User: How can a nanobody grip a largely helical surface where exposed hydrophobic side chains lie among charged ones? The target is a helix-turn-helix transcriptional regulator from Rhizobium meliloti.

Target: MNQQDCIERLRMRPAPRTFGHYDHNYQTISERQKEIIWLLSTGKEHQDIAEMLGICLMTVTRHLQRAKNATGCPTTTALIAHCLRRGIIQ

Starting nanobody: QVQLQESGGGLVQPGGSLRLSCAASGDISRILLLGWYRQSPGKQRELVATIDRDGNTFHVYSVKGRFTISRENAKNAWYLQMNSLKPEDTGVYYCHAGLRRGAGSWGQGTQVTVSS

This is the structural model for those sequences.
């Protein structure tokens, strides 16, 4: 999937609500980011998630990096565990 | 091709309940993920809930505890049970299928109106 196809797919999907400015409250993980983390917790891999959501792999990776930054989690494993412990995902 | 048809919308008072249905036809084996989305007037379409092929579910914070996504394999149908409805839940509700190989598929939507 090339870059232009990824851009068009993003425009065709409902976007989660996004802020124009970064919010430093780690409880502000977006619903799309929570959905991606939830899919990881069920055993899906990044490429599976991209296919399921109709977005490119780079977009999945960016969402996860933003979620790690927002929560202070250094790894994706830590991020998933954090979200489960806090009830952010089930 | 996968076709989706929503039903079950209507007018309901605050605190009431509705059950939305999404019926799928065509090449159903391609469906990897089914989600419910909603769009309020003047706003962007937003995720409500999603369910995968194994029956794992995700609900956005604003509907958690009030809405439940489910699947009935025998009927190739998915449901959104909507309880404790609030005026801010008003909008057009769409089901969306994430498909193996290709763009996903959208239903045409069903109107939900919550007002006194």
């Amino acid at each position: 999937m090339n870059q232009q196809d990824c851009i068009e797919r993003l425009r065709m999907r409902p976007a989660p609500r996004t802020f124009g400015h970064y919010d430093h409250n780690y409880q502000t993980i977006s619903e799309r980011q929570k959905e991606i983390i939830w899919l990881l917790s069920t055993g899906k891999e990044h490429q599976d998630i991209a296919e399921m959501l109709g977005i490119c792999l780079m977009t999945v990776t960016r969402h996860l990096q933003r979620a790690k930054n927002a929560t202070g989690c250094p790894t994706t494993t830590a991020l998933i565990a954090h979200c489960l412990r806090r009830g952010i995902i089930q | 091709q996968v076709q989706l048809q929503e039903s079950g919308g209507g007018l309901v008072q605050p605190g009431g309940s509705l059950r939305l249905s999404c019926a799928a036809s065509g090449d159903i084996s391609r469906i990897l993920l089914l989600g419910w989305y909603r769009q309020s007037p003047g706003k962007q379409r937003e995720l409500v809930a999603t369910i995968d092929r194994d029956g794992n579910t995700f609900h956005v914070y604003s509907v958690k505890g009030r809405f439940t996504i489910s699947r009935e394999n025998a009927k190739n149908a998915w449901y959104l049970q909507m309880n404790s409805l609030k005026p801010e839940d008003t909008g057009v509700y769409y089901c969306h299928a994430g498909l193996r190989r290709g763009a996903g598929s959208w239903g045409q939507g069903t109107q939900v109106t919550v007002s006194s």

Reply: It has to cover the hydrophobic groups while leaving the charges access to water or a polar partner. All structures and binding effects here are computed, not measured. Numbering runs sequentially along each chain, and each round is compared with the running best, initially the starting nanobody.

User: What does N to A at position 56 do? In the binder's CDR2, N56 rests against target W38 and T42.

Reply: It underperforms in silico. Alanine only grazes W38 and loses T42, probably because it is too short to cover both.

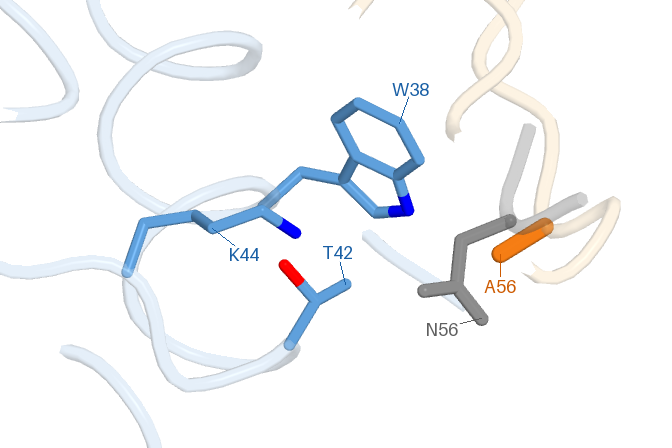
N to A at binder position 56 near target W38, T42 and K44, with the old side chain gray, the new one orange and target residues blue. Only one of the repeated predictions is pictured each time, with dashes for its possible hydrogen bonds; the discussion ignores those that don't recur across predictions.

User: And F to G at position 58? This CDR2 ring lies against target K34, E35 and W38.

Reply: Predicted binding is greatly reduced, and no reliable pose emerges. Glycine removes a broad surface that likely anchors the binder against this helix.

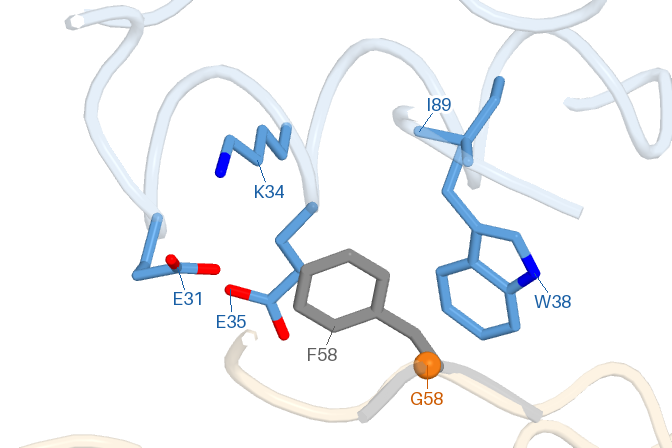
F to G at position 58, overlaid near target K34, E35 and W38.

User: Binder D52, also in CDR2, forms a salt bridge with target K44. What about D to S at position 52?

Reply: It is predicted to bind far worse, with no trustworthy placement. Serine plausibly gives up the charge pair without offering anything in return.

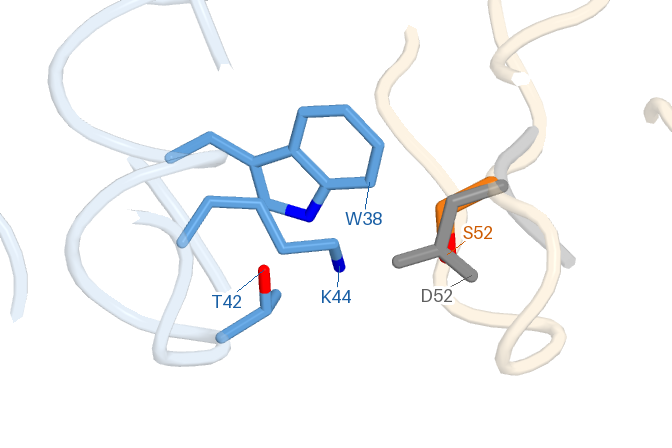
D to S at position 52, overlaid near target W38, T42 and K44.

User: How does N to Q at position 56 fare, given asparagine's contacts with target W38 and T42?

Reply: Predicted binding is reduced. Glutamine keeps T42 but loses W38, suggesting that the longer amide fits less well.

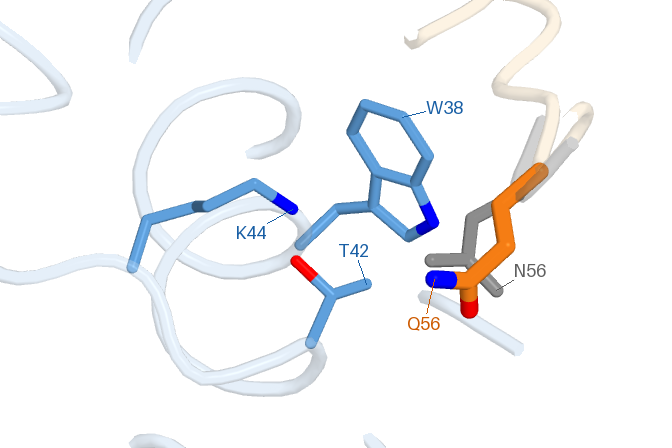
N to Q at position 56, near target W38, T42 and K44.

User: And N to P at position 56, against those same target residues?

Reply: That is predicted to destabilize the complex severely, leaving the pose uncertain. Proline restricts the backbone and removes its NH, which may distort CDR2.

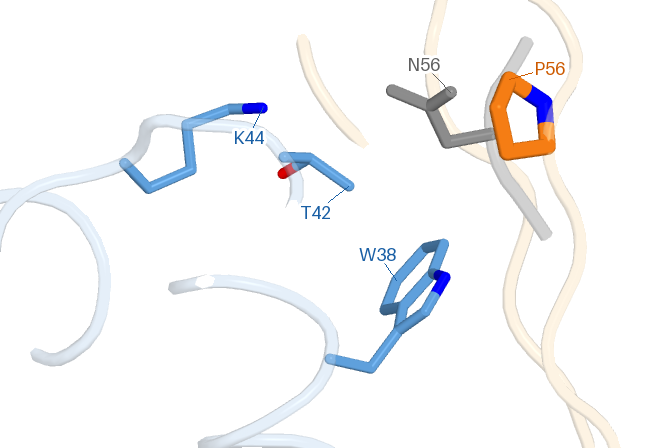
N to P at position 56, near target W38, T42 and K44.

User: In CDR1, binder L33 nestles against target W38, L39 and M52. What happens with L to Q at position 33?

Reply: The variant underperforms badly in silico and finds no dependable pose. Burying a polar amide in that hydrophobic patch is probably costly.

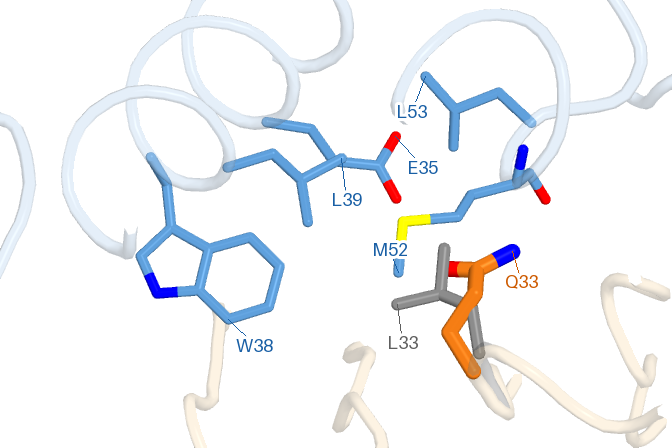
L to Q at position 33, overlaid near target W38, L39 and M52.

User: What about T to F at position 50? This CDR2 threonine touches target E35 and W38.

Reply: It is predicted to bind worse. The nanobody adopts a different pose, with F50 against W38, L39 and M52. The ring reaches hydrophobic partners, but its bulk seems incompatible with the earlier arrangement.

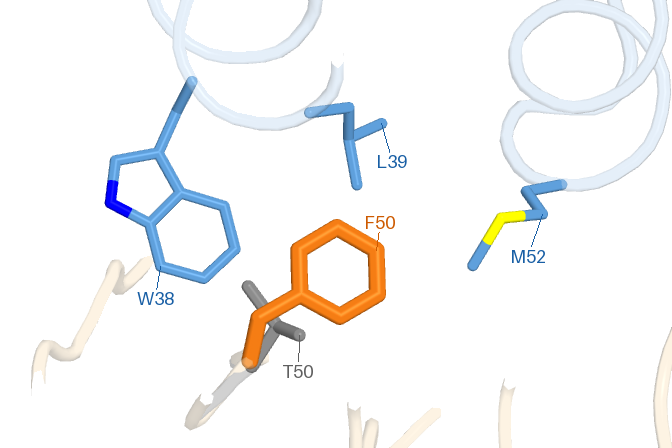
T to F at position 50 near target W38, L39 and M52, with the old binder overlaid on the new pose.

User: Binder D54 in CDR2 has no consistent target contact. What does D to E at position 54 do?

Reply: Predicted binding is improved, and this becomes the running best. E54 forms a salt bridge with target K44, presumably because the extra methylene brings the carboxylate within reach.

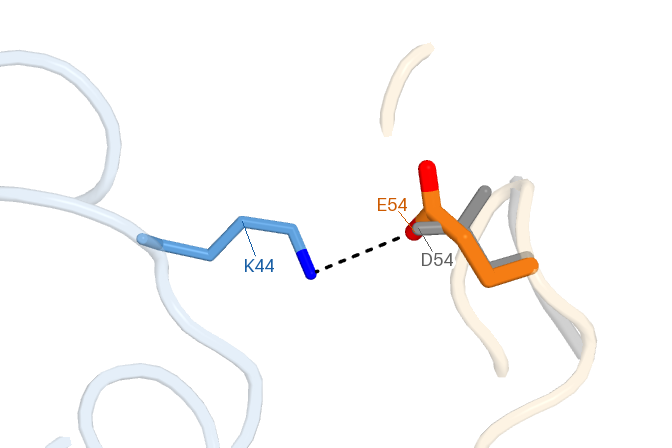
D to E at position 54, near target K44.

User: And G to S at position 104, a CDR3 residue with no persistent target contact?

Reply: It outperforms the running best in silico and is carried forward with E54. S104 makes no lasting contact either. Elsewhere, binder K64 gains a hydrogen bond to the backbone of target G87, while binder L33 loses target L39. Serine might restrain the loop, but the contacts do not clearly explain the gain.

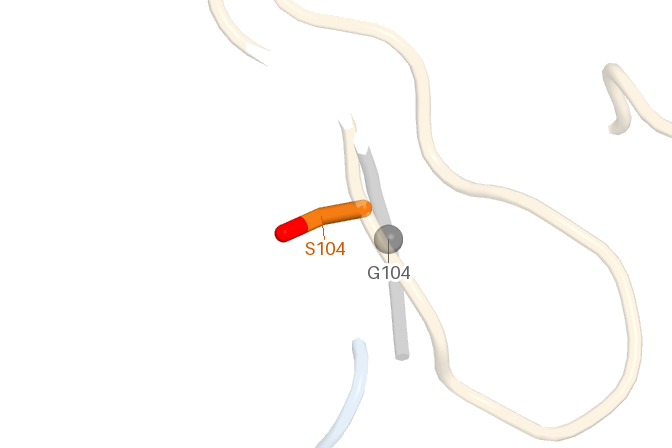
G to S at position 104, with no target residue close enough to draw.

User: What about D to N at position 52, where the aspartate pairs with target K44?

Reply: Predicted binding is sharply reduced, and no convincing pose remains. Asparagine has a similar shape but no charge, so, like serine, it probably loses the ion pair without compensation.

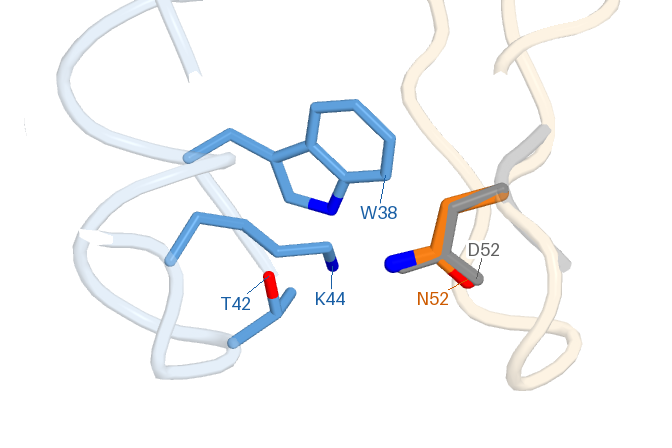
D to N at position 52, overlaid near target W38, T42 and K44.

User: How does N to P at position 56 behave with E54 and S104 present? Asparagine still touches target W38 and T42.

Reply: It is again predicted to bind far worse. Proline keeps W38 but loses T42. Binder L33 regains target L39, but binder L32, E54 and K64 lose their contacts with target E51, K44 and G87, respectively. Such scattered changes are consistent with a distorted loop shifting the interface.

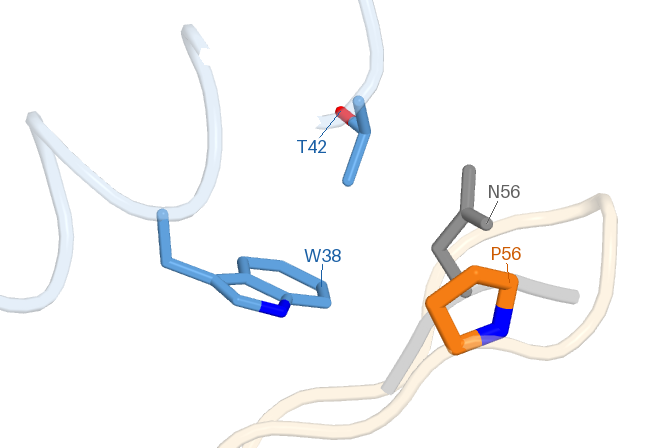
N to P at position 56, near target W38 and T42.

User: In CDR3, binder G98 just brushes target M52. What comes of G to Y at position 98?

Reply: It is predicted to destabilize the complex greatly, and its placement is unreliable. There may be no room for a ring, or the loop may need glycine's flexibility.

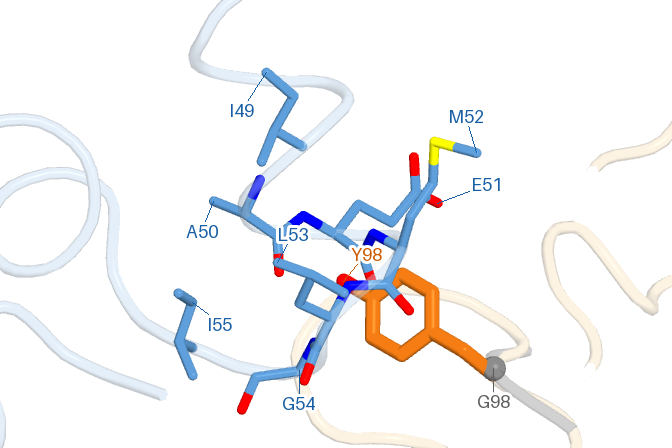
G to Y at position 98, overlaid near target E51, M52 and L53.

User: And L to F at position 99? This CDR3 leucine lightly touches target E51.

Reply: That underperforms by a wide margin in silico. F99 only skims target E51 and M52, while E51 loses its contact with binder L32 and its backbone hydrogen bond with binder R101. The ring likely displaces the loop.

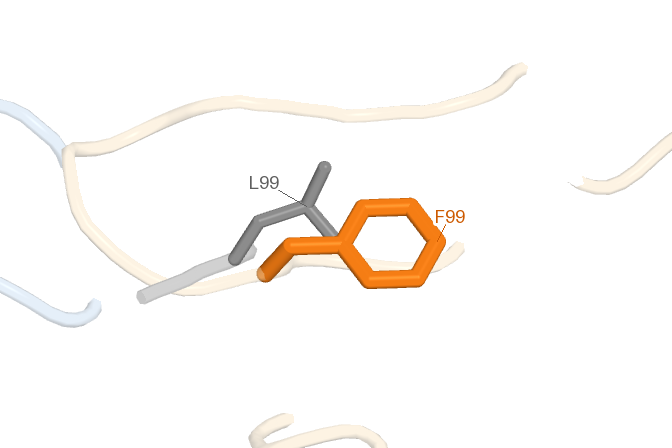
L to F at position 99, with no target residue close enough to draw.

User: What does D to I at position 52 do, in place of the aspartate that bridges to target K44?

Reply: It is predicted to stabilize the complex and becomes the running best. I52 lies against target W38, T42 and M52. Binder L33 trades target W38 for L53, and binder T50 gains a hydrogen bond to target E35. Isoleucine apparently repays the lost charge with hydrophobic contact that serine and asparagine cannot supply. E54 still pairs with K44, which may help, though that alone did not rescue asparagine.

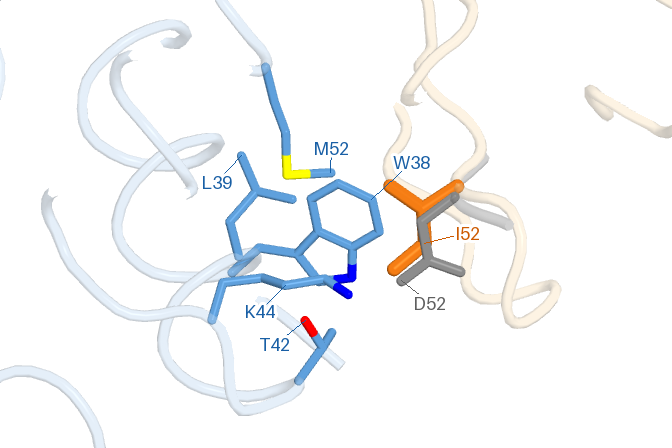
D to I at position 52, near target W38, T42, K44 and M52.

User: Binder R100 in CDR3 makes only glancing contact with target E51. What about R to D at position 100?

Reply: Predicted binding is heavily reduced. D100 also just grazes E51, so the contacts explain little, though swapping a positive charge for a negative one near a glutamate could cause repulsion.

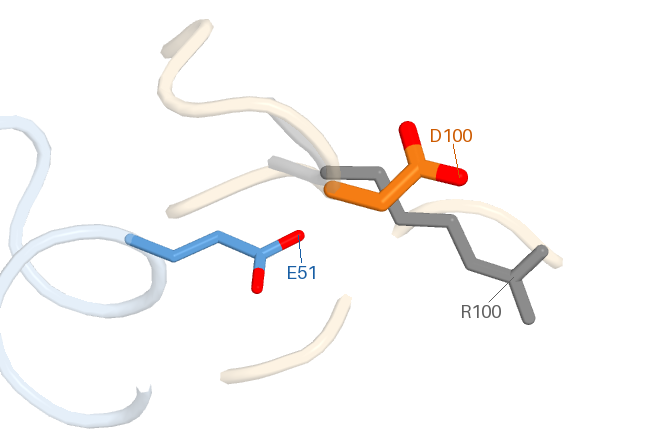
R to D at position 100 near target E51, with the old binder overlaid on the new pose.

User: And G to A at position 102, where CDR3 brushes target E51 and G54?

Reply: Predicted binding is essentially unchanged, so the running best keeps glycine. Alanine makes the same faint contacts, suggesting that a methyl group fits but adds little.

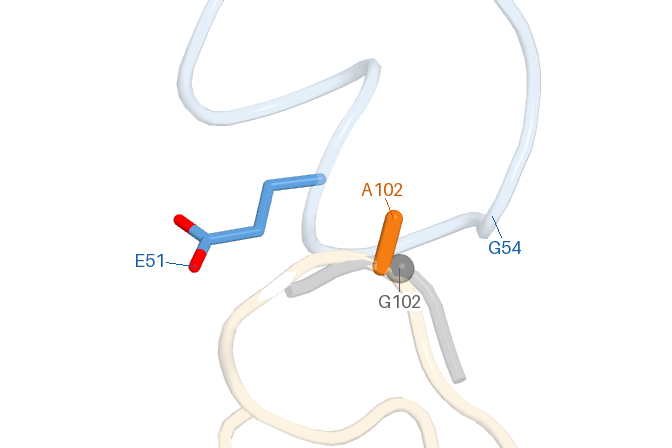
G to A at position 102, near target E51 and G54.

User: Which design is best overall, and what does this target want from a binder?

Reply: The best carries I52, E54 and S104. It has a confidently modelled interface and is predicted to bind far better than the start.

Final nanobody: QVQLQESGGGLVQPGGSLRLSCAASGDISRILLLGWYRQSPGKQRELVATIIREGNTFHVYSVKGRFTISRENAKNAWYLQMNSLKPEDTGVYYCHAGLRRGASSWGQGTQVTVSS

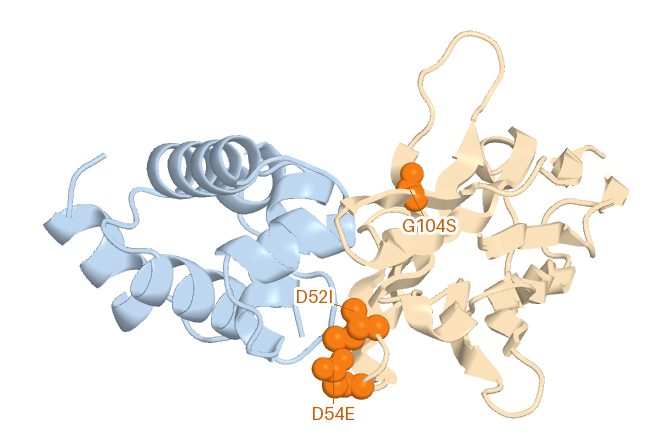
The final complex, with the target pale blue, the binder pale orange and the changed side chains as orange spheres.

The predictions favor hydrophobic cover for the target's W38 and M52 region, supplied by an aromatic ring at binder position 58 and aliphatic side chains at 33 and 52. Around that core, they favor glutamate at 54 to reach target K44, compact threonine at 50 to hydrogen-bond with target E35, and asparagine at 56 to span target W38 and T42. Binder T57, Y61 and R101 add backbone hydrogen bonds with target W38, E31 and E51, respectively. Serine is preferred to glycine at 104, for uncertain reasons.

They disfavor removing the ring at 58, a polar amide at 33, small neutral polar residues at 52, and alanine, glutamine or especially proline at 56. Aromatic replacements at 50, 98 and 99 and aspartate at 100 are also best avoided, even where the original residue hardly meets the target.